# Mutating a nanobody against a YpoC-like domain-containing protein

The target was a YpoC-like domain-containing protein from Bacillaceae.

Target sequence: MELHVPFALDHPFFHELIKSPLVITADITLFSNEISHYSGRGGKRPWNEPRQSVQSLYSGWVGLEEEISEAFKKRDKSAIRASMRKGTGLFLHLLFWSNGQAVTLARFPDISGLTVKPANCGERIQFLVDRPELFHSFIQLRELMDEQYKHFLVNLTKKK

Starting nanobody, numbered sequentially along the chain: QVQLQESGGGLVQAGGSLRLSCAGSGRTSGLDRMAWFRQAPGKEREFVSSINLNDGITVYRDSVKGRFTIARDNAANAVYLQMNSLKPEDTAVYYCAARALDEPGIYWGQGTQVTVSS

A model of the two together, with the target as the first chain:
């Protein structure tokens, strides 16, 4: 099947991840729900149930972080780039689903409309896309993941 | 420069419990997260649970949530995994892992075998 990428997800950096999707859990595959959503098809909308879905995304991150760490340890440039692409995509899901929204890349890296987010998030995610091979980018991704998950948990405890 | 030593593995019947321990030694001051991973024969190593040593936030693989509990003892530089309601699919070598904030690598223990018989 030819790759048909909705406009909302059409960013060159993520094309390989859409083409070869990353499975996080049995129920979560990166971009799959968004593709159905933007294509006008029915399906699950995990961003509408963020309490469970965001935790699952973060659990997937801890496992993926090990893969990225191994790629840097081996200095395997191809593995670094591929795994950092997965990590950046996963962060975007964590970010948007934490805000009850499907991922959209149409205004990337502008995420000024999101309330629950790390400081300077737009600039930081642009840096990950520009320089995925740098060790500093991996540290930045690690920080973004931890910051976002903590913000999400704090936001949950404010609800009644 | 960090050594991790696991203990507490063994053979248990389905429905039983085990408590794994991981003691850290060496230059442990830079560690910010400790975790348990596991690997069954012929399978990839997989994440089980983690705890952030600074804020205490815990994370669990979906399949163990509600059955396993991770806890820390900062005074002893140790992390524990209480495993309840064990199932045969929990059979694996369990590895302790530790992350240092400013390093790309992960420190690993030697592993401890957990076998759950049906």
């Amino acid at each position: 099947m030819e790759l048909h990428v909705p406009f909302a997800l059409d960013h060159p950096f993520f094309h390989e991840l859409i083409k070869s999707p990353l499975v996080i859990t049995a129920d979560i595959t990166l971009f799959s729900n968004e593709i159905s959503h933007y294509s006008g098809r029915g399906g699950k909308r995990p961003w509408n149930e963020p309490r469970q879905s965001v935790q699952s995304l973060y659990s997937g991150w801890v496992g993926l972080e090990e893969e990225i760490s191994e790629a840097f340890k081996k200095r395997d440039k191809s593995a670094i780039r591929a795994s950092m692409r997965k990590g950046t995509g996963l962060f975007l899901h964590l970010l948007f689903w934490s805000n009850g929204q499907a991922v959209t890349l149409a205004r990337f890296p502008d995420i000024s409309g999101l309330t629950v987010k790390p400081a300077n998030c737009g600039e930081r995610i642009q840096f990950l896309v520009d320089r995925p091979e740098l060790f500093h980018s991996f540290i930045q991704l690690r920080e973004l993941m931890d910051e976002q998950y903590k913000h999400f948990l704090v936001n949950l405890t404010k609800k009644k | 420069q960090v050594q991790l030593q696991e203990s507490g593995g063994g053979l248990v019947q389905a429905g039983g419990s085990l408590r794994l321990s991981c003691a850290g030694s060496g230059r442990t001051s830079g560690l910010d997260r400790m975790a348990w991973f596991r690997q069954a024969p012929g399978k990839e190593r997989e994440f089980v649970s983690s705890i952030n040593l600074n804020d205490g936030i815990t994370v669990y693989r979906d399949s163990v949530k509600g059955r396993f509990t991770i806890a820390r003892d900062n005074a002893a530089n140790a992390v524990y995994l209480q495993m309840n309601s064990l199932k045969p699919e929990d059979t694996a070598v369990y590895y302790c892992a530790a992350r240092a904030l400013d390093e790309p690598g992960i420190y690993w223990g030697q592993g401890t075998q957990v076998t759950v018989s049906s």

All structures and binding changes described here were predicted by computation, and none was observed experimentally.

## 1. R99K

The R99K mutant was predicted to bind far less tightly than the parent sequence. Arg99, in the binder's CDR3, had formed salt bridges with target Glu65 and Asp146 while packing against target Arg142 despite their like charges. Lysine gave no reliable binding pose. It kept the positive charge, so arginine's reach and broad guanidinium group were probably needed to span both acids.

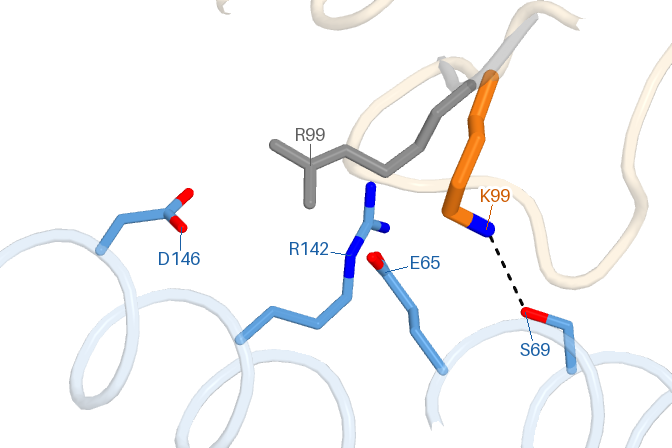
R99K beside target Glu65, Ser69, Arg142 and Asp146, with the old side chain gray, the new one orange and target residues blue. Here and below, any dashes link polar atoms that lie close in one sampled model; some don't hold up in repeat predictions, and the text doesn't count them.

## 2. R99N

For R99N, the computed verdict was unfavorable. Asparagine replaced both salt bridges with a hydrogen bond to target Glu65. Binder Arg33 picked up target Asp146, but CDR3 lost backbone hydrogen bonds from Glu103 and Pro104 while gaining one from Gly105. A short, neutral side chain apparently stood in only partly for arginine.

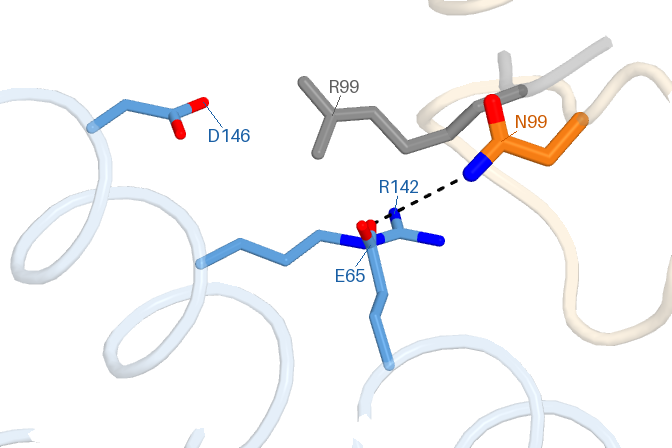
R99N with target Glu65, Arg142 and Asp146.

## 3. S50F

The S50F mutation badly hurt predicted binding. Ser50, in the binder's CDR2, had only grazed target Val62, whereas phenylalanine packed against both Val62 and Tyr58 of the target. These added contacts did not explain the loss, though the ring may have crowded a space suited to a small residue.

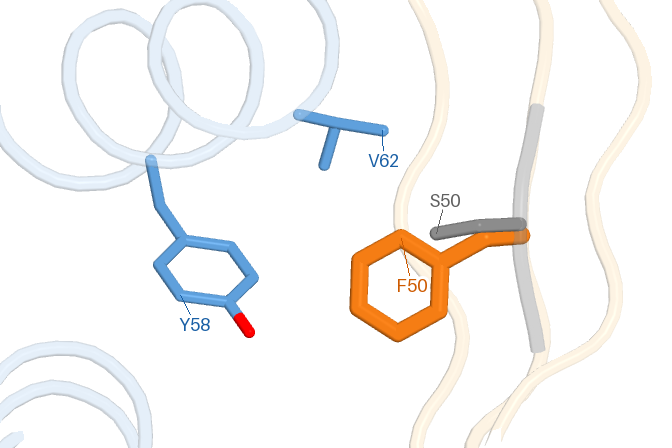
S50F with target Tyr58 and Val62.

## 4. D102L

The predicted effect of D102L was an improvement, and this mutant became the parent sequence. Asp102 in the binder's CDR3 had brushed target Phe135, and leucine lightly touched both Phe135 and Ile139. Elsewhere, binder Arg33 and Phe37 gained packing against target Val62, and binder Val59 against target Tyr149. With so little direct contact, the benefit may have come from removing a charge beside a hydrophobic patch.

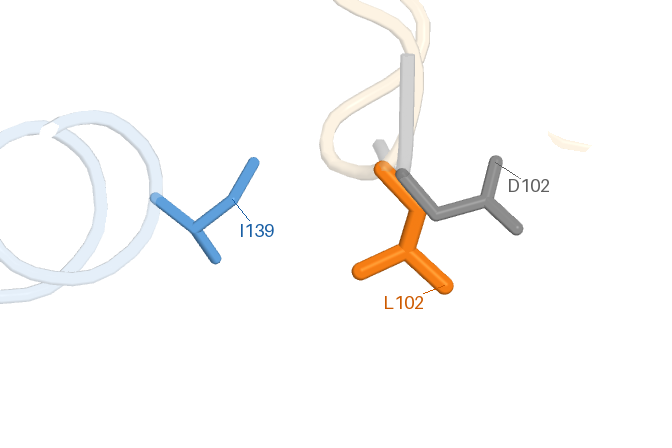
D102L with target Ile139.

## 5. V59K

When V59K was evaluated, modelled binding was much weaker than for the parent sequence. Val59 in the binder's CDR2 had rested against target Tyr58, Ser59 and Tyr149, and no dependable pose emerged with lysine. A charged group was probably hard to accommodate on this uncharged, largely aromatic surface.

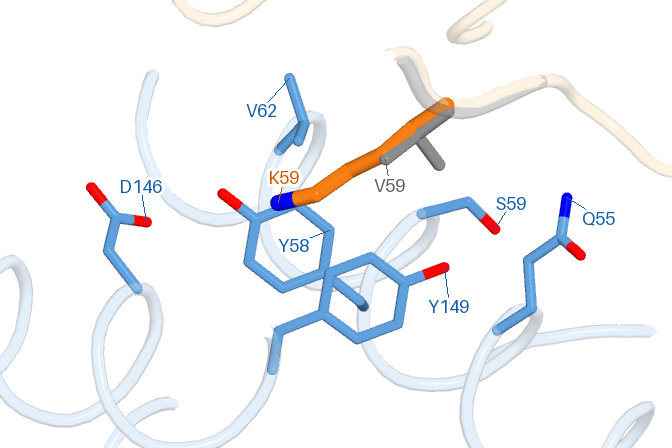
V59K laid onto the parent's pose, with target Gln55, Tyr58, Ser59, Val62, Asp146 and Tyr149.

## 6. P104V

With P104V, the binder's affinity was expected to rise, and the mutation joined D102L in the parent sequence. Pro104 in CDR3 had made a backbone hydrogen bond to target Ser69 and packed against target Phe135. Valine kept both and reached target Phe72 and Lys73, while binder Leu102 settled against target Ile139. The gain could have reflected the extra packing or the release of the backbone from proline's ring.

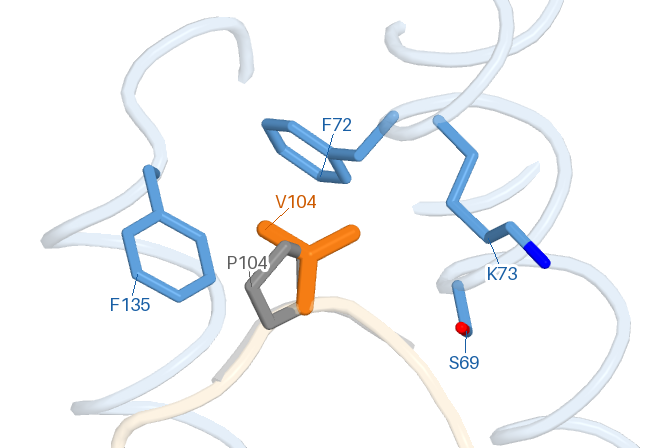
P104V with target Ser69, Phe72, Lys73 and Phe135.

## 7. D55G

The D55G mutant was predicted to bind less tightly than the parent sequence. Asp55 in the binder's CDR2 had formed a salt bridge with target Lys150, and glycine made no lasting contact. A second salt bridge, from binder Arg45 to target Glu66, also disappeared, along with some CDR3 packing. Losing the charge pair with Lys150 was the likeliest cause.

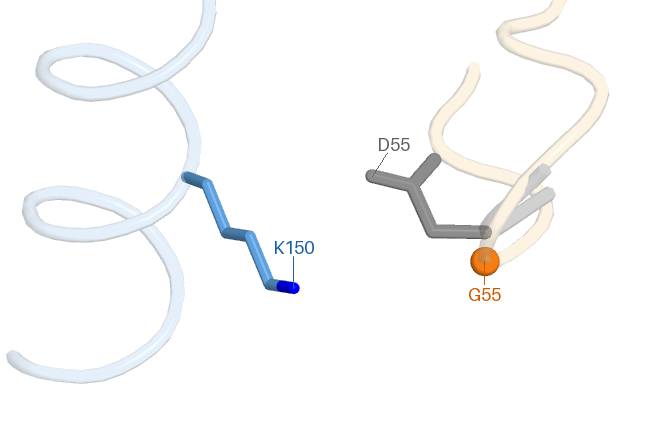
D55G with target Lys150.

## 8. R33G

For R33G, the computed verdict was strongly unfavorable. Arg33 in the binder's CDR1 had packed against target Val62 and formed a salt bridge with target Glu65. Glycine could do neither, and the complex could not be modelled with confidence. This suggested that Arg33 helped anchor the nanobody on the Glu65 helix.

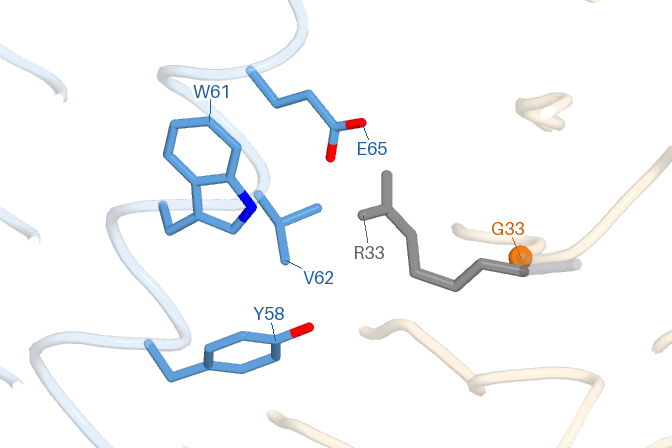
R33G with target Tyr58, Trp61, Val62 and Glu65.

## 9. I106P

The I106P mutation helped predicted binding, making D102L/P104V/I106P the parent sequence. Ile106 in the binder's CDR3 had packed against target Glu66 and Ser69, whereas proline only skimmed target Ser69 and Lys73. Other residues gained contacts: binder Phe37 met target Glu66, and binder Val104 added packing against target Ser69 and a backbone hydrogen bond to target Arg142. Proline restricts the backbone, so it may have held the loop in a shape that fitted better.

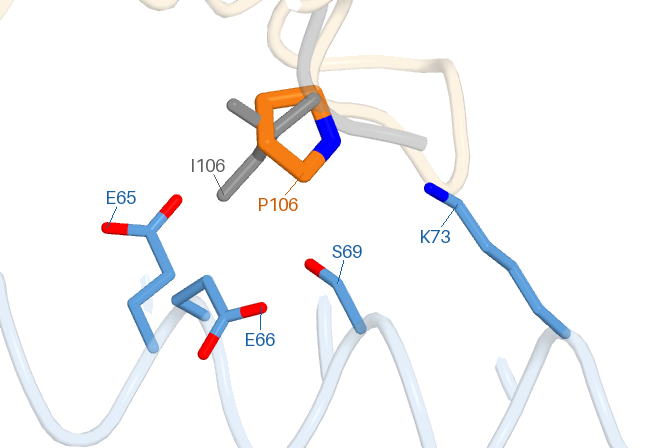
I106P with target Glu65, Glu66, Ser69 and Lys73.

## 10. V104A

Judged against the parent sequence, the predicted effect of V104A was neutral, and valine stayed. Alanine kept the backbone hydrogen bonds to target Ser69 and Arg142 and the packing against target Phe135, but gave up packing against Ser69, Phe72 and Lys73. Those side-chain contacts therefore seemed dispensable, hinting that the earlier gain at this position owed more to removing proline.

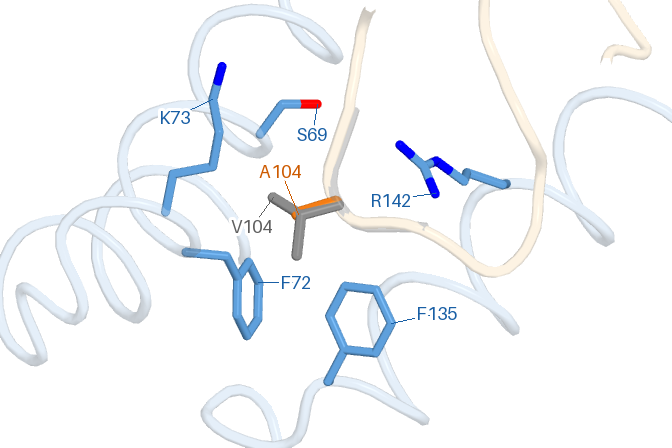
V104A with target Ser69, Phe72, Lys73, Phe135 and Arg142.

## 11. L101I

On evaluation, the L101I mutant bound about as strongly as the parent sequence in the model, and it was not adopted. At this CDR3 position, both leucine and isoleucine made a backbone hydrogen bond to target Arg142 and packed against target Arg142 and Glu143. The different branching of the two similarly sized side chains seemed to matter little.

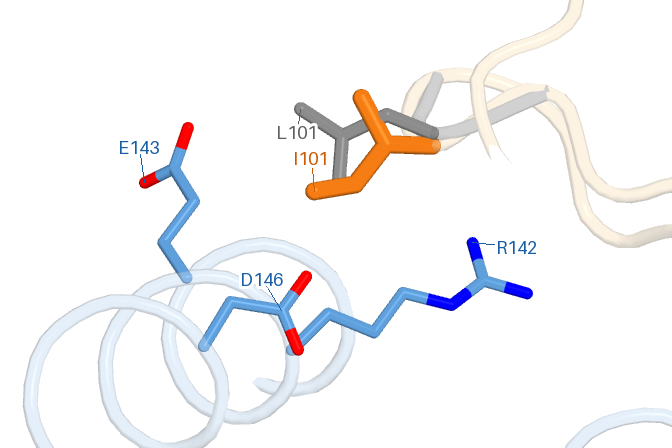
L101I with target Arg142, Glu143 and Asp146.

## 12. D55R

With D55R, affinity was expected to fall. Arginine packed against target Lys150, but it placed a positive charge where the binder's aspartate had supplied a salt bridge. Together with the glycine mutant, this suggested that the position was valuable for its negative charge, which contact alone could not replace.

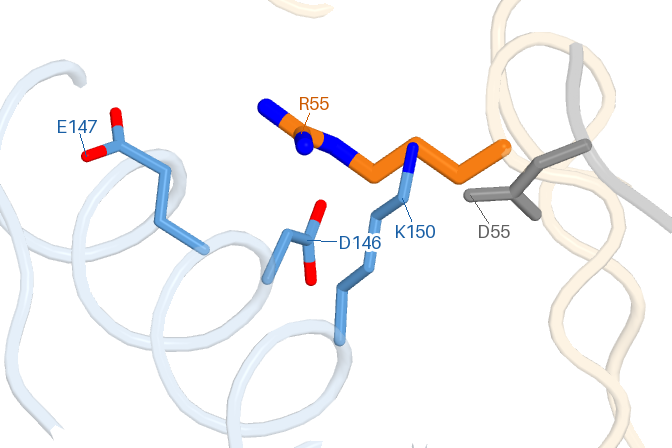
D55R with target Asp146, Glu147 and Lys150.

## 13. R99D

The R99D mutant was predicted to bind far less tightly than the parent sequence, and it yielded no trustworthy pose. Aspartate removed the binder's salt bridges to target Glu65 and Asp146 and would probably have repelled both acids. Any attraction to nearby target Arg142 apparently could not compensate.

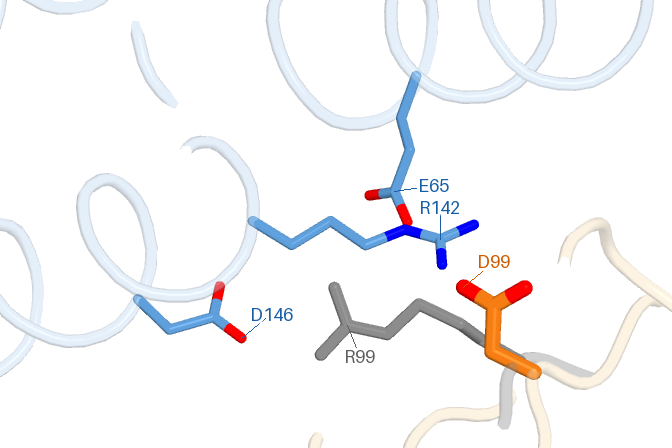
R99D laid onto the parent's pose, with target Glu65, Arg142 and Asp146.

## 14. P106H

For P106H, the computed verdict was unfavorable. Histidine packed against target Glu65 and Glu66, making more direct contact than proline had. However, binder Phe37 lost target Glu66, and binder Leu101 lost its packing against target Arg142 and Glu143. As with isoleucine, a larger side chain without proline's constraint seemed to come at the expense of contacts elsewhere.

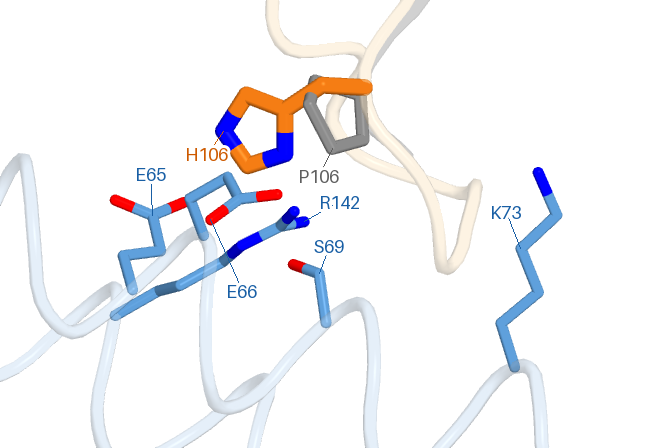
P106H with target Glu65, Glu66, Ser69, Lys73 and Arg142.

## 15. V59F

The V59F mutation was neutral for predicted binding and was not carried forward. Phenylalanine kept valine's packing against target Tyr58 and Ser59 and added target Gln55, Val62 and Tyr149. Binder Arg33 and Leu101 also gained contacts, but binder Phe37 and Phe47 each lost one, and binder Asp62 lost its hydrogen bond to target Ser56. The site evidently had room for a larger hydrophobic residue, with gains and losses perhaps cancelling.

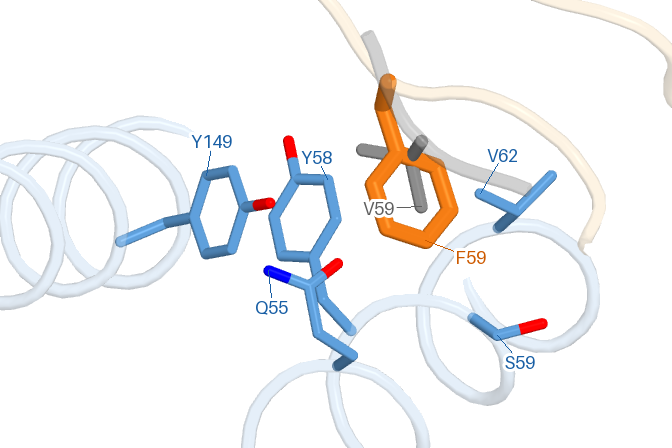
V59F with target Gln55, Tyr58, Ser59, Val62 and Tyr149.

## 16. R33Y

The predicted effect of R33Y was a large reduction in binding. The binder lost this position's salt bridge to target Glu65 and adopted a different pose, in which tyrosine packed against target Tyr58, Ser59 and Val62 and hydrogen-bonded to Ser59. These contacts appeared to be a poor substitute for the charge pair.

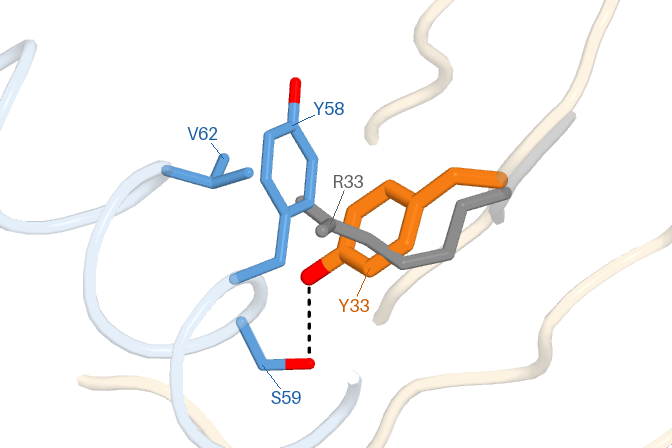
R33Y with target Tyr58, Ser59 and Val62, showing the parent binder laid onto the mutant's pose.

## 17. R33L

When R33L was evaluated, modelled binding was much weaker than for the parent sequence. Leucine could not pair with target Glu65 and found no stable contact of its own. Binder Arg99 gained packing against that glutamate, but the salt bridge from binder Asp55 to target Lys150 was lost. As with glycine and tyrosine, the missing long, positively charged side chain was the probable cause.

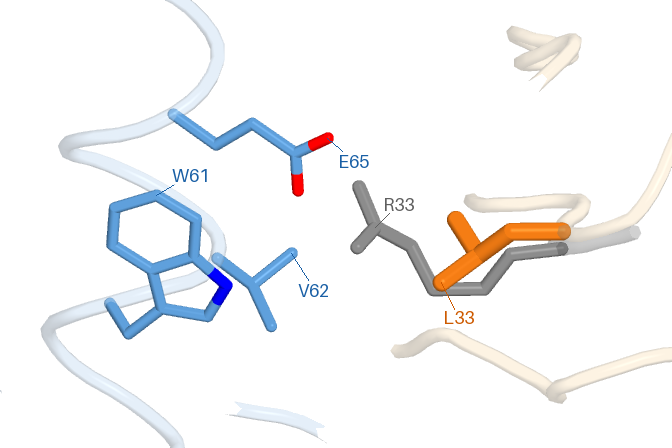
R33L with target Trp61, Val62 and Glu65.

## 18. V104I

With V104I, affinity was expected to hold steady, so the parent sequence was retained. Isoleucine reproduced valine's backbone hydrogen bonds to target Ser69 and Arg142 and its packing against target Ser69, Phe72, Lys73 and Phe135. Since alanine, valine and isoleucine fared alike, side-chain size seemed unimportant within this range.

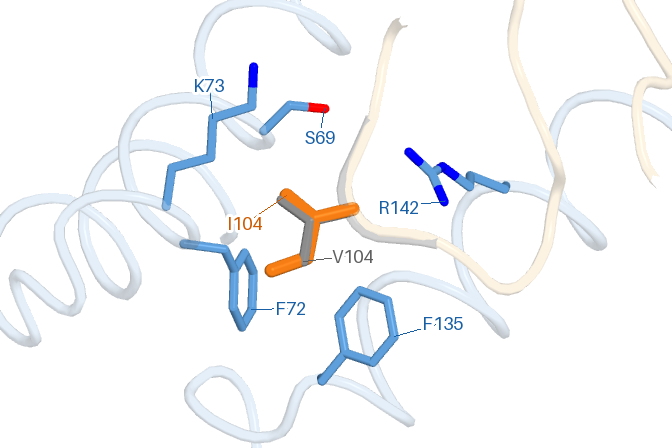
V104I with target Ser69, Phe72, Lys73, Phe135 and Arg142.

## The best design and what the target favored

The best design was D102L/P104V/I106P, with all three mutations in CDR3. It had a confidently modelled interface and was predicted to bind far better than the starting nanobody.

Final sequence: QVQLQESGGGLVQAGGSLRLSCAGSGRTSGLDRMAWFRQAPGKEREFVSSINLNDGITVYRDSVKGRFTIARDNAANAVYLQMNSLKPEDTAVYYCAARALLEVGPYWGQGTQVTVSS

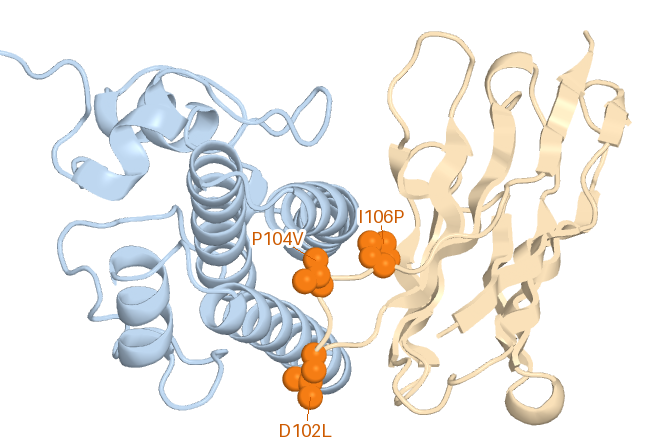
The final complex, with the target pale blue, the binder pale orange and the side chains that differ from the start as orange spheres.

The predictions favored three charged anchors on the binder: Arg33 against target Glu65, Arg99 between target Glu65 and Asp146, and Asp55 against target Lys150. Every replacement tried at these positions weakened predicted binding, even lysine at position 99.

Around the anchors, they favored hydrophobic side chains: valine or phenylalanine at binder position 59, against target Tyr58 and Ser59, and leucine or isoleucine at 101, against target Arg142 and Glu143. Binder Phe37, Phe47, Ile57 and Trp108 supplied further packing but were never mutated.

In the rest of CDR3, they favored leucine over aspartate at 102, beside target Ile139, an aliphatic residue other than proline at 104, and proline at 106. This combination supported backbone hydrogen bonds to target Ser69, Lys73 and Arg142.

The predictions argued against disturbing the anchors, placing lysine at binder position 59, or adding a bulky ring at 50 or 106. Extra contacts alone were a poor guide: this target appeared to favor matched charges and a CDR3 backbone well seated against its helices.